# Editing a nanobody against a cupin domain

We start with a nanobody of 115 residues, which rests its three binding loops against the strands of a plant protein. That target is an (S)-ureidoglycine aminohydrolase cupin domain-containing protein from Petrosaviidae.

Here is the target: MASPMVATPVQLRTSTGRLSFSSSSPPSAAPRRRFAAVRASAEAMATEKLGIRVERNPPESRLSELGVRQWPKWGCEKSKFPWTYSAKETCYLLQGKVKVYPEGHGEEFVEIAAGDLVVFPKGMSCTWDVAEAVDKHYNFE

And here is the starting nanobody: QLQLVESGGGLVQAGGSMRLSCAASRNIDILWMGWHRQAPGKQRELVAKILQTGTKYADSVKGRFTISRDNTKNTVYLQMNSLKVEDTAVYYCAAGSRSNSWDYWGQGTQVTVSS

This is the structural model for those sequences.
């Protein structure tokens, strides 16, 4: 008496009933599947380490969608300096090669270079060790 | 537009101390800020620069001068200790979005060190 509701194929039912209703789902599923494949491909090209996300050599269409080339520019020569992100920063390196050492992680680093689209989290402190002069577009959120 | 106004210059005896201030008209958090100086008959030279907390100094002033900033006041300072006659110059505040390219300049403040 207490359990018959769970055992009933009426839930075979839930699956069949509603799932069957989604006969119009094929269009929805197809776009979702294509969209998911595109997202999976883009995510496979991006990595995240020590809280820093790096997307290498994104296509120009992605840069245009984000408006990257309209962002202000920033640069520096070969150098080593501390930095603290008071806001989330997205940047695109036109030139440069940098090892970024987040505070509290010893010798661990993330290397970024020309052609990288990089996201730094709000609140992170780090050291930039610049091996090749940097020229980048940047945007703070 | 960024405007920079220096203050704090004047006459000081050798061995003395002086602090220069550079008030900026807007936020300078992401800018390279620097102090330069020009002695009579010489080219203008970088004395010190700062990006957030990272600093760099000319060899001639290391251990005697300290650059610092107060972001709540949009102000950069140059503390000058153990002053020498050869520190006599007009001191300029400058700012830029690149480490060695200065897009904005103040009008300068005279520092004269007497022996």
């Amino acid at each position: 008496m207490a359990s018959p509701m769970v055992a009933t194929p009426v839930q075979l039912r839930t699956s069949t009933g509603r799932l069957s209703f989604s006969s119009s789902s094929p269009p929805s599923a197809a776009p979702r599947r294509r969209f998911a494949a595109v997202r999976a491909s883009a995510e496979a090209m991006a990595t995240e380490k020590l809280g820093i996300r790096v997307e290498r050599n994104p296509p120009e269409s992605r840069l245009s969608e984000l408006g990257v080339r309209q962002w202000p520019k920033w640069g520096c020569e070969k150098s080593k300096f501390p930095w603290t992100y008071s806001a989330k920063e997205t940047c695109y390196l036109l030139q440069g090669k940098v090892k970024v050492y987040p505070e509290g992680h010893g010798e661990e680093f993330v290397e970024i270079a020309a052609g990288d689209l990089v996201v730094f989290p709000k609140g992170m402190s780090c050291t930039w060790d610049v091996a090749e002069a940097v020229d980048k577009h940047y945007n703070f959120e | 537009q960024l405007q920079l106004v220096e203050s704090g210059g004047g006459l000081v005896q050798a061995g003395g101390s002086m602090r220069l201030s550079c008030a900026a008209s807007r936020n300078i958090d992401i800018l390279w800020m620097g102090w330069h100086r020009q002695a009579p008959g010489k080219q203008r030279e970088l004395v010190a620069k700062i990006l957030q907390t990272g600093t760099k100094y000319a060899d001639s002033v290391k251990g005697r001068f300290t650059i610092s900033r107060d972001n709540t006041k949009n102000t950069v300072y140059l503390q000058m200790n153990s002053l020498k006659v050869e520190d006599t110059a007009v001191y300029y505040c400058a700012a830029g979005s690149r480490s060695n390219s200065w897009d904005y300049w103040g009008q300068g403040t005279q520092v004269t060190v007497s022996s």

Every structure and binding effect I describe is computed, with nothing measured. Numbering is sequential along each chain and follows no antibody scheme.

In the binder's CDR1, I30 lies against target W83, Y138 and F140, and W32 against target W74. In CDR2, K49 forms a salt bridge with target E77, while L51 and Q52 meet target W83. CDR3, from S97 to N100, runs alongside target residues K73 to E77. Each step edits the best design so far, which I call the template.

## D to E at position 29 and R to Y at position 98

The binder's D29 only grazes target W83 and S86. Its R98 rests on target G75 and forms a salt bridge with D135, but sits near the positive K73.

With both edits, the design ranks higher and becomes the template. E29 hydrogen bonds to target S86, while Y98 lies against target W74, G75 and D135 and hydrogen bonds to D135. Longer reach at 29 and relief of charge repulsion at 98 may both help, but we cannot divide the credit.

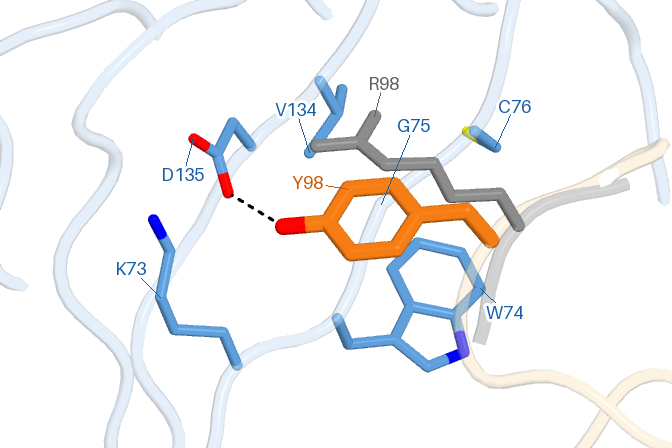
R to Y at position 98, with the old side chain gray, the new one orange and target residues, including K73, W74 and D135, blue. Here and below, any dashes link polar atoms that lie close in one sampled model; only those that persist from model to model count as bonds in the text.

## L to M at position 51 and Y to F at position 98

The template's L51 touches target W74, F81 and W83, and its Y98 has that hydrogen bond to D135.

Predicted binding is reduced, so we keep neither edit. The binder shifts, and M51 lacks the contact with target F81. F98 adds contact with target K73 but has no hydroxyl to offer D135. Either loss could be responsible.

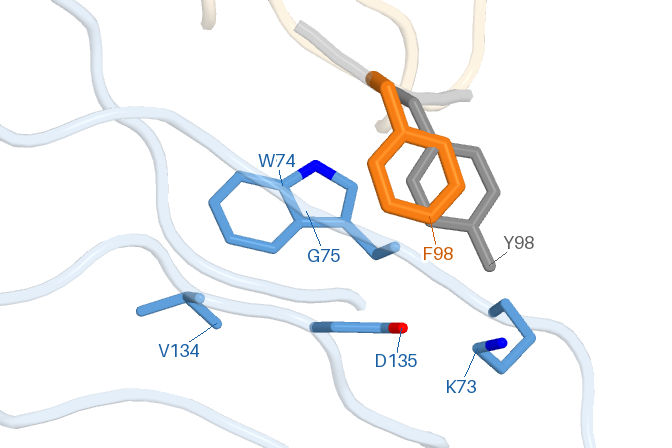
Y to F at position 98, beside target K73, W74 and D135.

## T to I at position 53

The binder's T53, in CDR2, just brushes target P82.

The isoleucine variant ranks lower, and threonine stays. I53 does settle against target P82 as the pose moves, so its contacts do not explain the decline.

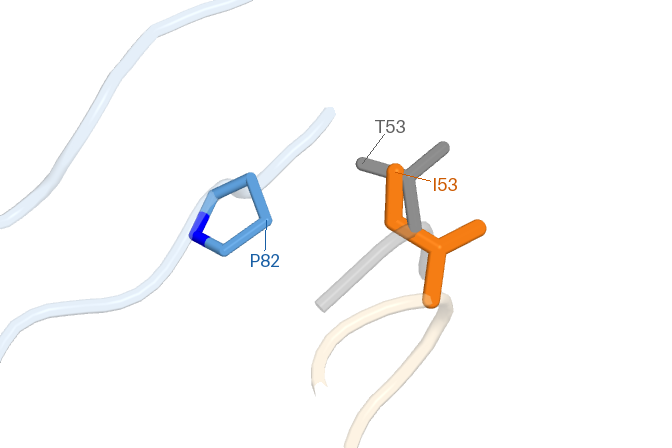
T to I at position 53, beside target P82.

## L to V at position 51

We return to the binder's L51, which touches the target's aromatic W74, F81 and W83.

This is a far better predicted binder, and our new template. The nanobody repositions, and V51 touches only target W83. My inference is that a short, branched side chain lets the surrounding loops seat better than the longer leucine or methionine does.

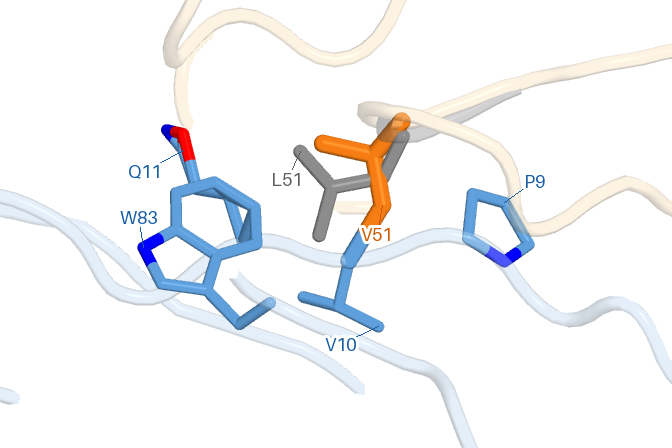
L to V at position 51, with target P9, V10, Q11 and W83.

## K to Y at position 56

In CDR2, the binder's K56 makes only glancing contact with target M5.

The edit is predicted to be neutral, and we keep lysine. The pose changes, but Y56 finds no lasting partner, suggesting that this position contributes little.

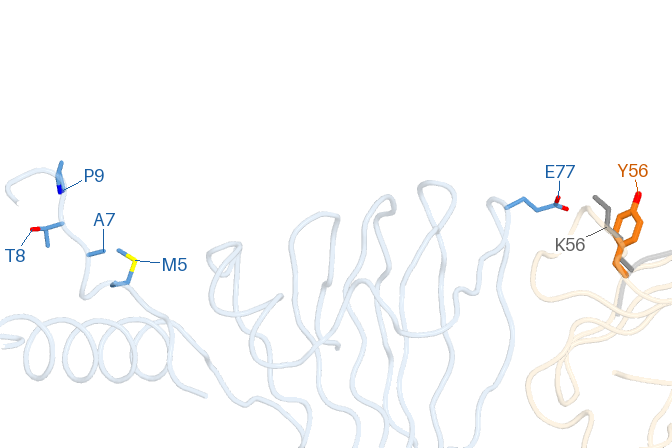
K to Y at position 56, with target M5, P9 and E77.

## I to G at position 30

In the current template, I30 touches target Q11, Y138 and F140, and its backbone hydrogen bonds to target W74.

Predicted binding is essentially unchanged, and the template keeps isoleucine. In an altered pose, G30 loses the side-chain contacts but retains the backbone bond, which may be what matters more here.

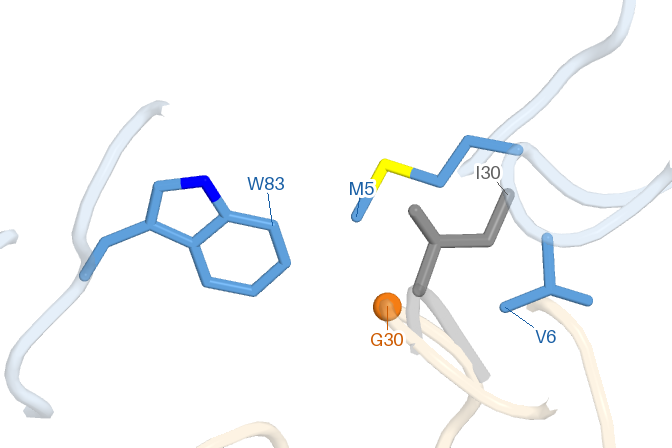
I to G at position 30, with target M5, V6 and W83.

## I to L at position 50 and S to G at position 97

The binder's I50, in CDR2, has no persistent contact with the target. Its S97 shares a backbone hydrogen bond with target G75.

The pair ranks far lower and is set aside. The variant cannot be placed reliably, so we have no contacts to read. Glycine might loosen CDR3, or leucine might disturb the support beneath CDR2.

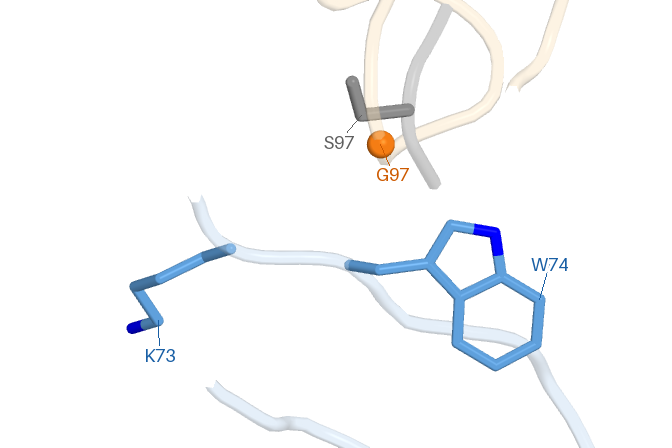
S to G at position 97, with target K73 and W74.

## Y to P at position 98

The binder's Y98 spans target W74, G75 and D135, hydrogen bonding to the last.

Proline is predicted to be strongly deleterious, so tyrosine remains. No dependable pose emerges. Proline removes the aromatic ring and constrains the backbone, which could spoil the fit of CDR3 along the target strand.

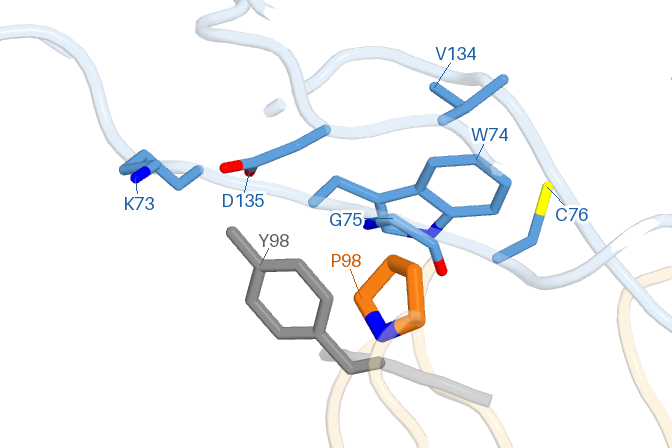
Y to P at position 98, overlaid on the template's pose beside target W74, G75 and D135.

## Y to K at position 98

Now the same binder tyrosine, with its ring against target W74 and its bond to D135, gives way to a positive charge.

Predicted binding is greatly reduced, and the template stands. The binder moves, leaving K98 touching only target G75, with no salt bridge to D135. Losing the ring's contacts probably hurts, and the target's nearby K73 may disfavor another positive charge.

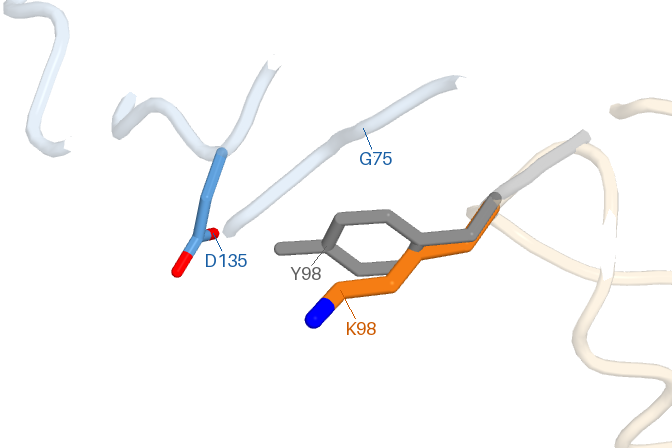
Y to K at position 98, with target G75 and D135.

## L to R at position 31 and Q to F at position 52

The binder's L31, in CDR1, has no regular target partner. Its Q52 leans on target W83 and hydrogen bonds to the backbone of T84.

We get a far poorer predicted binder and carry neither edit forward. Its placement is too uncertain to interpret. Phenylalanine cannot make glutamine's side-chain hydrogen bond, but arginine could also be disrupting CDR1.

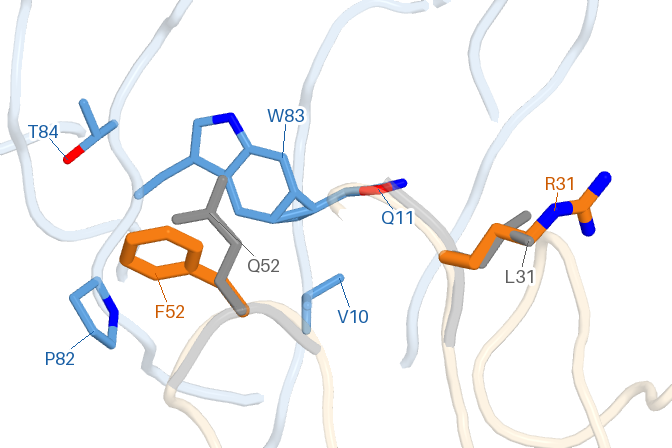
L to R at position 31 and Q to F at position 52, overlaid on the template's pose near target P82, W83 and T84.

## G to W at position 54

The binder's G54, in CDR2, has no side chain and scarcely reaches target P82.

Predicted binding is improved, and tryptophan joins the template. With an adjusted pose, W54 lies against target F81 and P82 and hydrogen bonds to the backbone of K80. The indole probably suits this spot because it offers both a broad nonpolar face and a hydrogen bond donor.

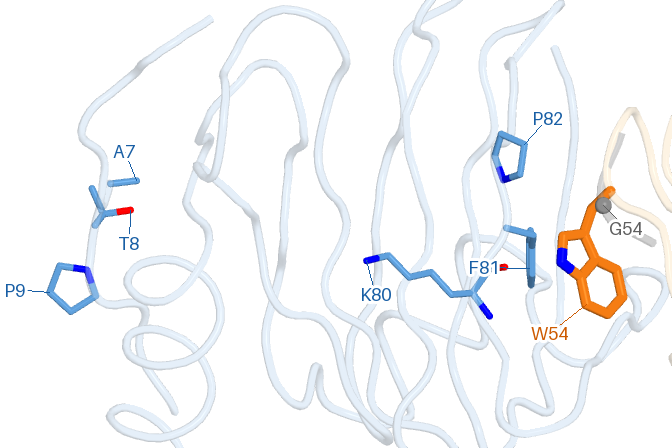
G to W at position 54, with target K80, F81 and P82.

## S to N at position 99

In CDR3, the binder's S99 pairs its backbone with target G75, touches C76 and hydrogen bonds to the backbone of E77.

Asparagine ranks far lower and is dropped. N99 keeps the contacts with target G75 and C76 but loses the bond to E77. The pose shifts, and binder I30 gains contact with target W74, evidently without compensating. The longer side chain may be unable to reproduce serine's bonding geometry.

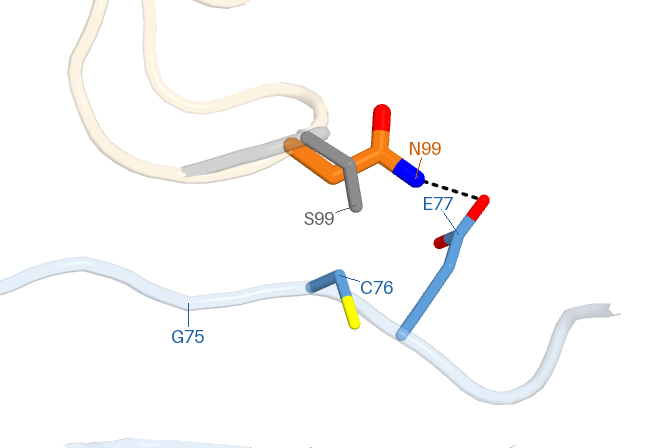
S to N at position 99, with target G75, C76 and E77.

## S to A at position 99

This edit simply removes the hydroxyl from the binder's S99, which bonds to the backbone of target E77.

It is predicted to be highly deleterious, so serine stays. A99 holds on to target G75 and C76, while the E77 bond disappears. A larger and a smaller replacement both lose that bond, which points to the hydroxyl as the likely requirement.

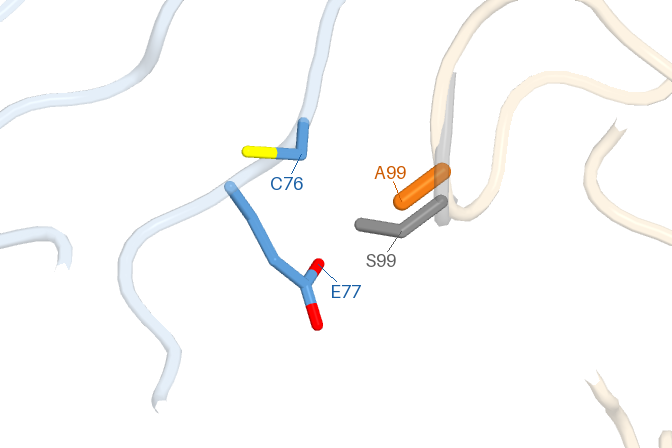
S to A at position 99, with target C76 and E77.

## Y to D at position 98

Here a negative charge replaces the binder's Y98, which covers target W74, G75 and D135.

The result is a poorer predicted binder, and we retain tyrosine. In a shifted pose, D98 touches target G75 and hydrogen bonds to the backbone of C76, but leaves W74 and D135. The new bond may partly offset the missing ring.

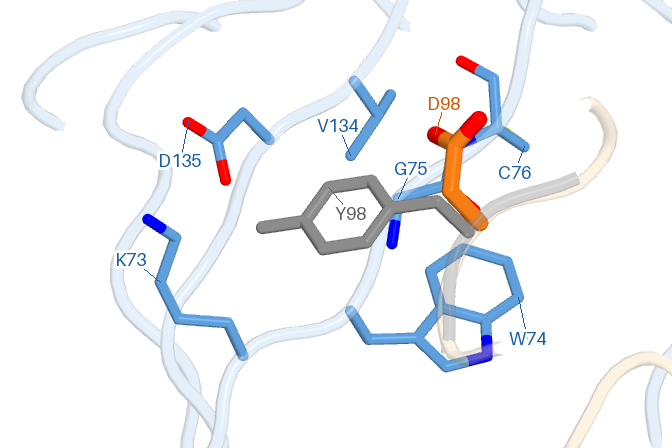
Y to D at position 98, with target W74, G75, C76 and D135.

## W to H at position 32

In CDR1, the binder's W32 sits against target W74 and C76 and hydrogen bonds to the backbone of G75.

With histidine, the design ranks far lower, so tryptophan remains. The pose moves, yet H32 keeps the same partners, so they alone do not explain the drop. Perhaps the smaller, more polar ring buries this surface less well.

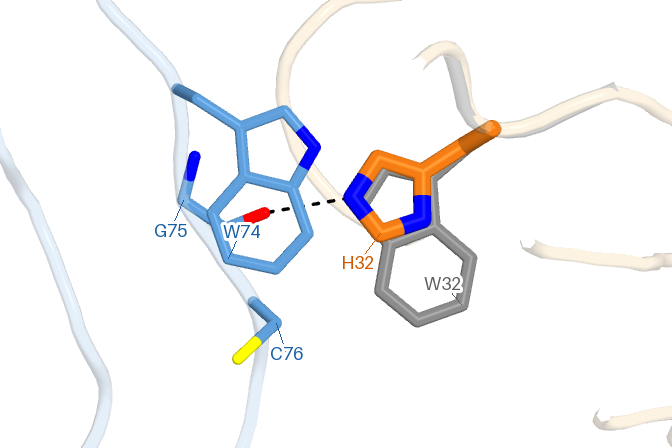
W to H at position 32, with target W74, G75 and C76.

## The resulting design and what this target wants

The best design overall carries D to E at position 29, L to V at position 51, G to W at position 54 and R to Y at position 98. It ranks far higher than the start, and its interface is predicted with confidence.

Here is its sequence: QLQLVESGGGLVQAGGSMRLSCAASRNIEILWMGWHRQAPGKQRELVAKIVQTWTKYADSVKGRFTISRDNTKNTVYLQMNSLKVEDTAVYYCAAGSYSNSWDYWGQGTQVTVSS

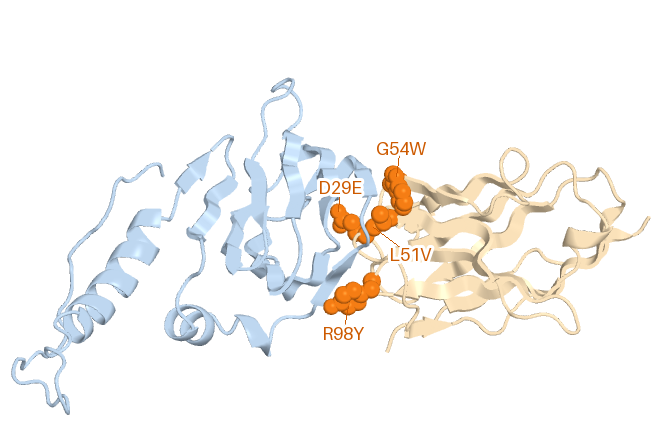
The whole complex, with the target pale blue, the binder pale orange and side chains that differ from the start as orange spheres.

Along the target's W74 to E77, the predictions favor large aromatics and well-placed hydrogen bonds: tryptophan at binder position 32, serine at 99, and tyrosine at 98, reaching target D135. Binder S97 pairs with this stretch through its backbone, while K49 and N100 engage target E77, though none of these three is edited alone.

Along the target's K80 to T84, they favor a compact valine at binder position 51 and a broad tryptophan at 54. Binder Q52 and E29 add hydrogen bonds to target T84 and S86, of uncertain individual value. Positions 30 and 56 tolerate the replacements tried.

The predictions argue against proline, lysine or aspartate at 98, histidine at 32, isoleucine at 53 and losing the hydroxyl at 99. They favor keeping the hydrogen bonds to the target's backbone and matching each side chain's size to its site.